# Reading a Minibinder Interface on a Bacterial Transglycosylase

The target is a transglycosylase from bacteria; the sequence shown may be one domain of it.

Target sequence: MLSTTAFAALALQCAASVHPDTAHEVARVESGFNPYAIAEIIPKVERKPGDKGVVSYFPKTKEAALQIVNQIESRNHRYSVGLMQITSTNFANFNTTAEKMFDPCENLKVSEQILVDCYKRGGDILRGLSCYYSGNPETGTKPESDFNNTSYIQRIGFNPPDNKKTGWFLQLKMQSERRM

Starting binder sequence: DRRRRRRRRREARLVEAKRRAALEAREIARRFGEEGEEEFEERMQSYVSFSLRILREEEVSSDPDEVATLLAVLFKRVAVFFNEFIGSSSSSR

The structures and the binding outcomes described here all come from computation, not from measurement.

## Helices 2 and 3 over the target's first residues

The first candidate carried two changes to the starting design: tyrosine in place of Phe50 and leucine in place of Glu66. Phe50, on the binder's helix 2, lay against the target's Ala8, Pro20, Asp21 and His24. Glu66, on helix 3, hydrogen-bonded to the target's Ser3 and rested on its Thr5. The pair was computed to be neutral, so the starting design remained the current lead. Tyr50 kept all of Phe50's contacts and added a hydrogen bond to His24, while Leu66 touched Thr5 and Ala6 but lost the bond to Ser3. One polar contact gained and one lost may have roughly offset each other.

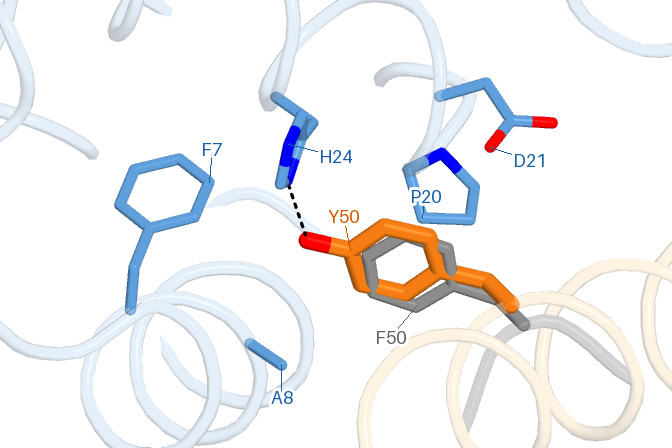
Tyrosine (orange) in place of Phe50 (gray) on the binder, with the target's Phe7, Ala8, Pro20, Asp21 and His24 in blue. Only one of the repeated predictions is pictured each time, with dashes for its possible hydrogen bonds; the text follows the consensus of the predictions, so the two can differ.

The next candidate also put tyrosine in place of Phe50, but left Glu66 alone and placed aspartate at Phe81. Phe81, further along helix 3, had no lasting contact with the target. This combination was computed to be strongly favorable and became the current lead. Tyr50 again added its hydrogen bond to His24, and the binder's Leu74 now met the target's Leu12. An aromatic ring with a polar group probably suits a site that offers both Pro20 and His24. Asp81 touched nothing on the target, so the contacts do not show what it contributed, and the two changes were not separated.

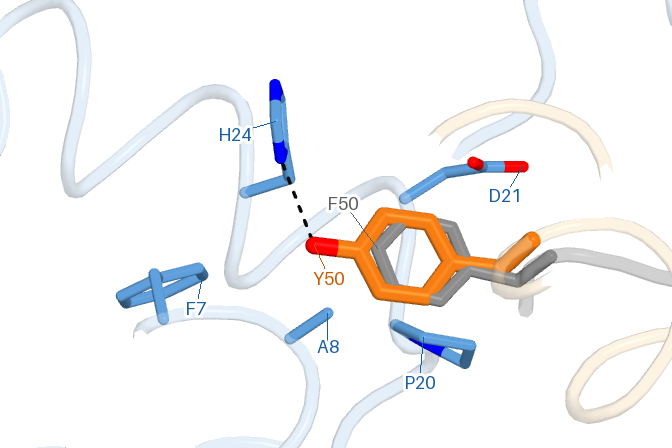
Tyrosine in place of Phe50, shown with the target's Phe7, Ala8, Pro20, Asp21 and His24.

Two serines on helix 2 were altered next: alanine in place of Ser46 and glutamine in place of Ser49. In the lead, Ser46 hydrogen-bonded to the target's His19 and lay against His19 and Pro20; Ser49 made no steady contact. The result was computed to be neutral, and the lead was kept. Ala46 still rested on His19 and Pro20 but, lacking a polar group, gave up the hydrogen bond. Gln49 found no partner, though the binder's Arg43 gained contact with the target's Leu172. The bond from Ser46 may therefore be worth little, or its loss may have been compensated elsewhere.

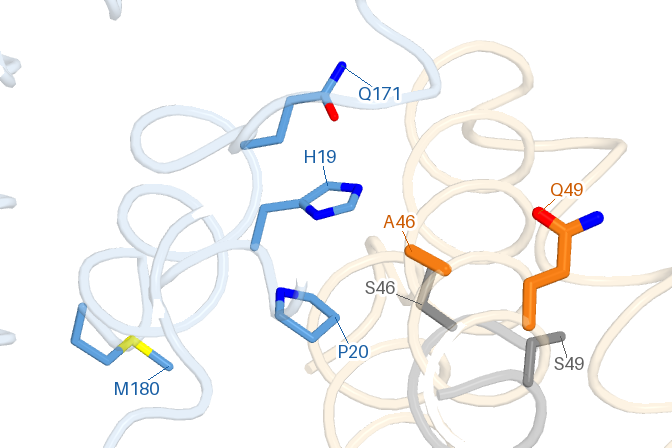
Alanine in place of Ser46 and glutamine in place of Ser49, near the target's His19, Pro20, Gln171 and Met180.

## The nonpolar center around Leu12

This candidate changed three positions in the current lead: valine in place of Ile28, methionine in place of Tyr47 and glutamine in place of Leu70. Ile28, on helix 1, did not touch the target. Tyr47, on helix 2, lay against Leu12 and Pro20 and hydrogen-bonded to the backbone of Ala16. Leu70, on helix 3, covered Thr5, Ala8 and Ala9. Together the changes were computed to be strongly unfavorable, and the lead stood. The model could not place this binder reliably, so no new contacts can be read. Glutamine's polar side chain is likely a poor match for the two alanines, but the trial does not separate it from the other changes.

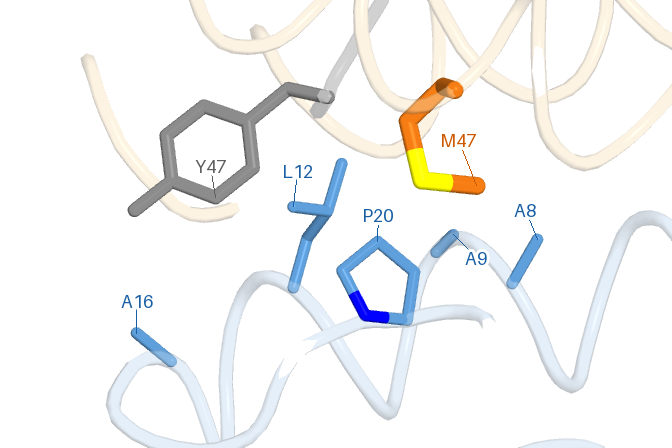
Methionine in place of Tyr47, with the target's Ala8, Ala9, Leu12, Ala16 and Pro20.

Another set of three followed: asparagine in place of Leu14, leucine in place of Tyr50 and serine in place of Val67. Leu14, on helix 1, was away from the target, and Val67, on helix 3, only grazed Thr5. Tyr50 held its place against Ala8, Pro20, Asp21 and His24, with the hydrogen bond to His24. The set was computed to be strongly unfavorable, leaving the lead unchanged. Once more the predicted placement was too uncertain to interpret. Leucine has neither an aromatic ring nor a polar group, which may have hurt at position 50, though either of the other changes could also have contributed.

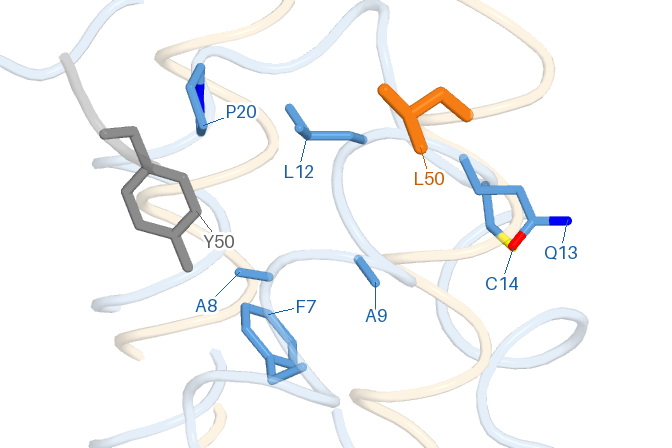
Leucine in place of Tyr50, laid onto the earlier design's pose, with the target's Phe7, Ala8, Ala9, Leu12, Gln13, Cys14 and Pro20.

Position 47 was changed again, now to lysine, together with alanine in place of Val73 and alanine in place of Arg77. In the lead, Tyr47 had the contacts already described. Val73, on helix 3, lay against Ala9, Leu12 and Gln13; Arg77, near the end of the same helix, hydrogen-bonded to the backbone of Leu12 and touched Ala16. The trio was computed to be favorable and became the current lead. Lys47 kept Leu12, Pro20 and the bond to Ala16's backbone, and also reached Trp168. Ala73 retained only Ala9, and Ala77 just brushed Leu12. Elsewhere, Ser46 gained contact and a hydrogen bond with Trp168, and Glu59 met Ser3. Lysine's long chain, largely nonpolar but charged at its tip, plausibly serves both kinds of contact, but the three changes share the credit.

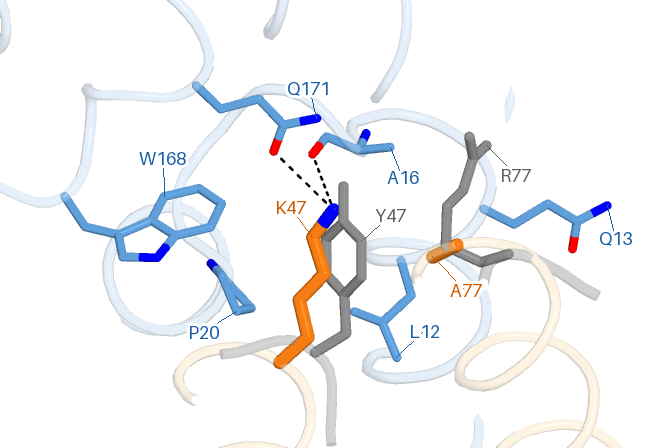
Lysine in place of Tyr47 and alanine in place of Arg77, beside the target's Leu12, Gln13, Ala16, Pro20, Trp168 and Gln171.

## The connecting loop and the face of helix 3

Two side chains were then shortened: aspartate in place of Glu59 and alanine in place of Leu74. Glu59, in the loop between helices 2 and 3, touched Ser3 and Thr4 and hydrogen-bonded to Thr4, including its backbone. Leu74, on helix 3, lay against Leu12. The pair was computed to be unfavorable, and the lead was retained. Asp59 had no lasting contact and Ala74 hardly any with Leu12. Ser46 lost its bond to His19, and both Ser46 and Lys47 lost their packing against Trp168. The shorter side chains probably reached too little of the target.

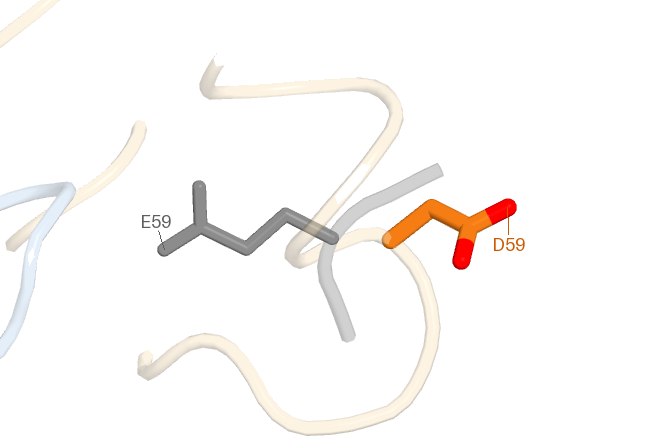
Aspartate in place of Glu59, with the old binder laid onto the new pose and no target residue close enough to be drawn.

Arginine was introduced twice in the following candidate, in place of Ser62 and of Glu66, along with alanine in place of Ser92. Ser62, in the connecting loop, had only slight contact with Ser3 and Thr5. Glu66 hydrogen-bonded to Ser3 and rested on Thr5, while Ser92, near the chain's end, touched nothing. The changes were computed to be strongly unfavorable, so the lead did not move. Arg62 made no steady contact, and Arg66 kept only a faint one with Ser3 and Thr5. Ala73 and Lys76 gained contacts with Gln13, but Arg43 and Ser46 lost theirs with Trp168. Two bulky positive side chains probably fit poorly beside the small Ser3 and Thr5.

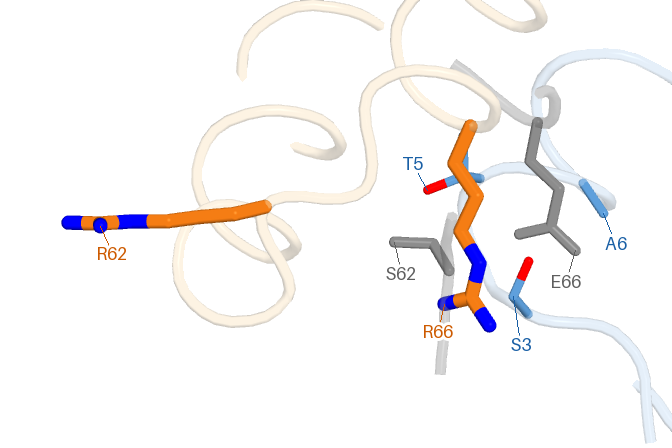
Arginine in place of Glu66 and of Ser62, with the target's Ser3, Thr5 and Ala6.

Phenylalanine next returned in place of Tyr50, paired with lysine in place of Leu74. Tyr50 still had its packing and its hydrogen bond to His24, and Leu74 its contact with Leu12. This pair was computed to be strongly unfavorable; the lead held. No dependable placement emerged. Phenylalanine had been placed confidently at position 50 in the starting design, so suspicion falls more on a charged lysine facing nonpolar Leu12, though the trial cannot settle it.

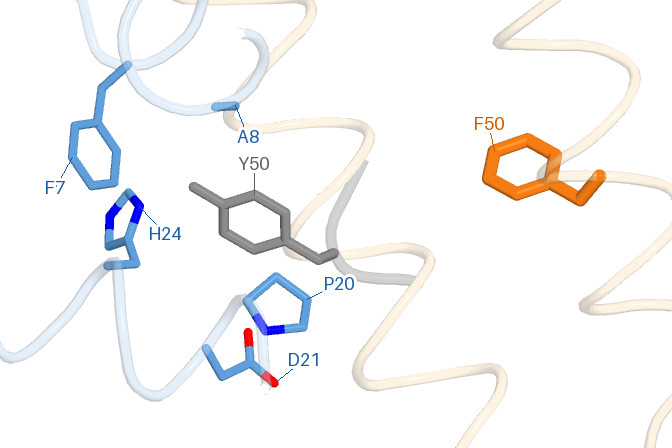
Phenylalanine in place of Tyr50, laid onto the earlier design's pose, with the target's Phe7, Ala8, Pro20, Asp21 and His24.

Positions 59 and 74 were then changed together again, with glutamine in place of Glu59 and arginine in place of Leu74. The residues replaced were the loop glutamate bound to Thr4 and the leucine against Leu12. The outcome was computed to be strongly unfavorable, and the lead was unchanged. The binder's position could not be predicted with confidence. As with lysine, a charge placed near Leu12 is a likely problem, but the loss of Glu59's negative charge may also matter.

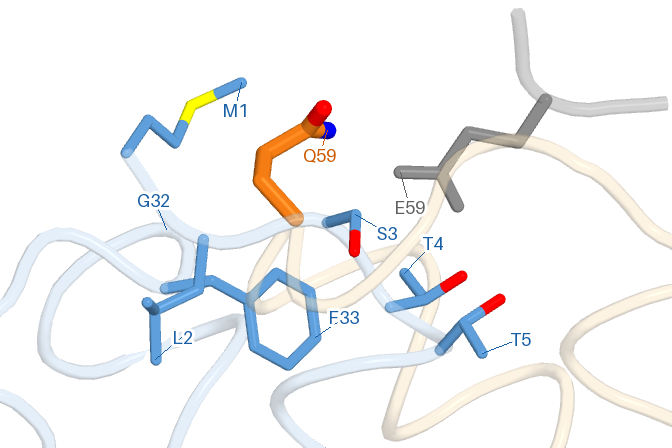
Glutamine in place of Glu59, laid onto the earlier design's pose, near the target's Met1, Leu2, Ser3, Thr4, Thr5, Gly32 and Phe33.

The next candidate repeated aspartate in place of Glu59 and alanine in place of Leu74, and added isoleucine in place of Glu11. Glu11, on helix 1, had no steady contact with the target. The trio was computed to be strongly unfavorable, and the lead remained. Asp59 and Ala74 behaved as before, and Ser46 lost both its hydrogen bonds, to His19 and Trp168. Since the same two changes without isoleucine had been computed as less harmful, Ile11 appears to add a penalty of its own. It touched nothing on the target, so the contacts do not explain why.

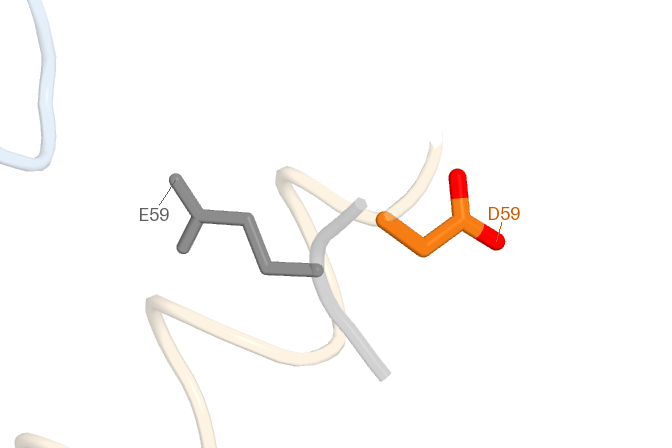
Aspartate in place of Glu59, in the candidate that also changed Glu11 and Leu74, with the old binder laid onto the new pose and no target residue close enough to be drawn.

## The Asp21 side and positions beyond the contacts

On helix 2, isoleucine took the place of Arg53, and aspartate again replaced Glu59. Arg53 formed a salt bridge with the target's Asp21; Glu59 held Ser3 and Thr4. The pair was computed to be strongly unfavorable, and the lead persisted. The model offered no trustworthy pose. Isoleucine carries no charge and cannot pair with Asp21, a probable part of the loss, although Asp59 was present too.

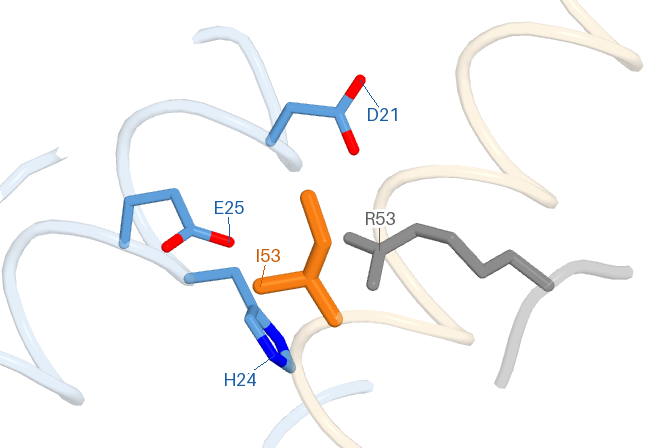
Isoleucine in place of Arg53, laid onto the earlier design's pose, with the target's Asp21, His24 and Glu25.

Two methionines came next on helix 2, in place of Glu39 and Arg43. Glu39 had no steady contact, while Arg43 lay against Trp168. Together they were computed to be strongly unfavorable, and the lead was not replaced. Neither methionine held a steady contact. Ser46 lost its hydrogen bonds to His19 and Trp168, while Glu58 gained one to Thr4 and Ala73 met Gln13. Removing two charged side chains may have disturbed how helix 2 sat, but the contacts give only a partial account.

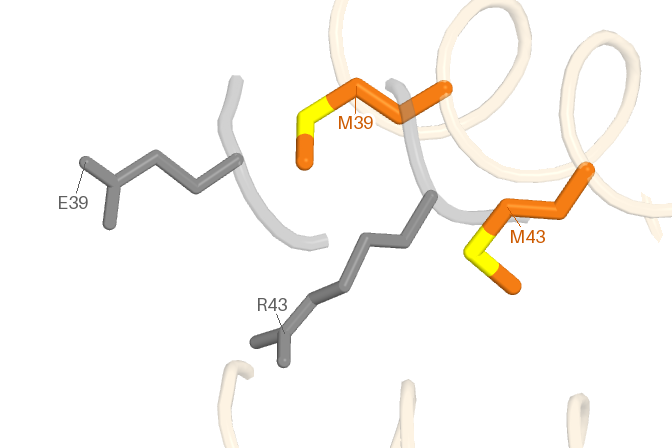
Methionine in place of Arg43 and of Glu39, with the old binder laid onto the new pose and no target residue close enough to be drawn.

On helix 1, alanine was put in place of Val15 and valine in place of Ala29. Neither original residue touched the target. The exchange was computed to be favorable and became the current lead. The new residues made no target contact either, but on helix 3 Ala73 gained packing and a hydrogen bond from its own backbone to Gln13, and Lys76 also met Gln13. The effect must be indirect, and the contacts do not reveal its route.

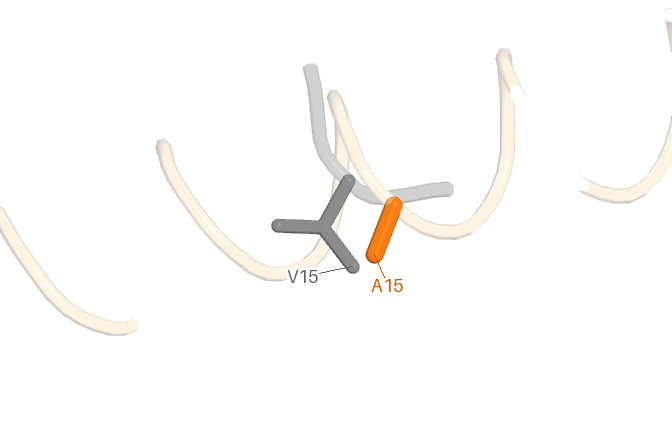
Alanine in place of Val15, with no target residue close enough to be drawn.

Another candidate put tyrosine in place of Arg53 and serine in place of Glu66. Arg53 was paired with Asp21, and Glu66 with Ser3 while resting on Thr5. This was computed to be strongly unfavorable, so the lead was kept. Tyr53 found no lasting contact and Ser66 only a trace of Thr5; Ser46 lost its bond to His19, and Tyr50 its contact with Asp21. Losing the salt bridge is a likely cause, with the shorter Ser66 possibly adding to it.

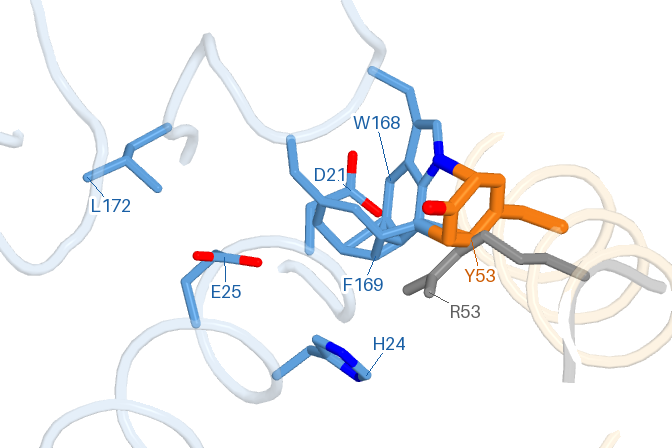
Tyrosine in place of Arg53, with the target's Asp21, His24, Glu25, Trp168, Phe169 and Leu172.

The best design overall was therefore the one with alanine at position 15 and valine at 29, built on the earlier gains at positions 47, 50, 73, 77 and 81. Its predicted binding was far better than the starting design's.

Final binder sequence: DRRRRRRRRREARLAEAKRRAALEAREIVRRFGEEGEEEFEERMQSKVSYSLRILREEEVSSDPDEVATLLAALFKAVAVDFNEFIGSSSSSR

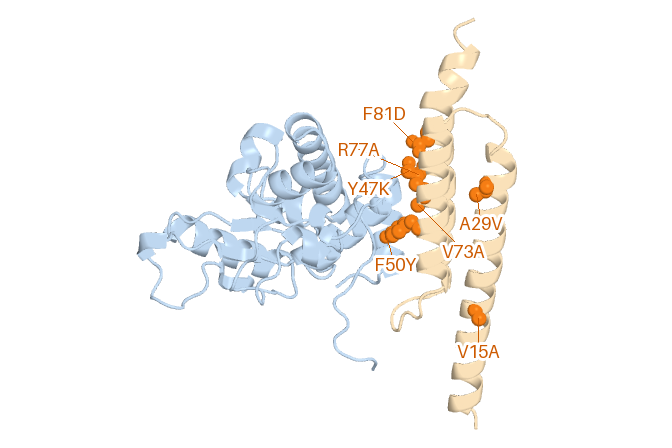
The whole final complex, with the target in pale blue, the binder in pale orange and the side chains that differ from the start as orange spheres.

## What this target wants from a binder

The predictions favor a helix 2 that presents tyrosine at position 50, where an aromatic ring meets Ala8 and Pro20 and a polar group can bond to His24. Phenylalanine was workable in the starting design; leucine appeared only in a failing set. At position 53 they favor a positive charge for Asp21, since both uncharged replacements came with large predicted losses, each alongside another change. Position 47 seems to suit a long side chain that can cover Leu12 and Pro20 and still bond to Ala16's backbone, as lysine did.

On helix 3, the predictions favor leucine at positions 70 and 74, against the alanines and Leu12; polar or charged replacements there always accompanied large losses. Alanine at 73 and 77 was acceptable in the favored designs. Glutamate at 59 and 66 matches the polar Ser3 and Thr4, although leucine at 66 was neutral when paired with Tyr50. Arginine at 66 is best avoided.

Finally, residues that never touch the target still deserve care: changes on helix 1 shifted the prediction in both directions. Most changes were tried in combination, so these preferences are leads for testing, not settled rules.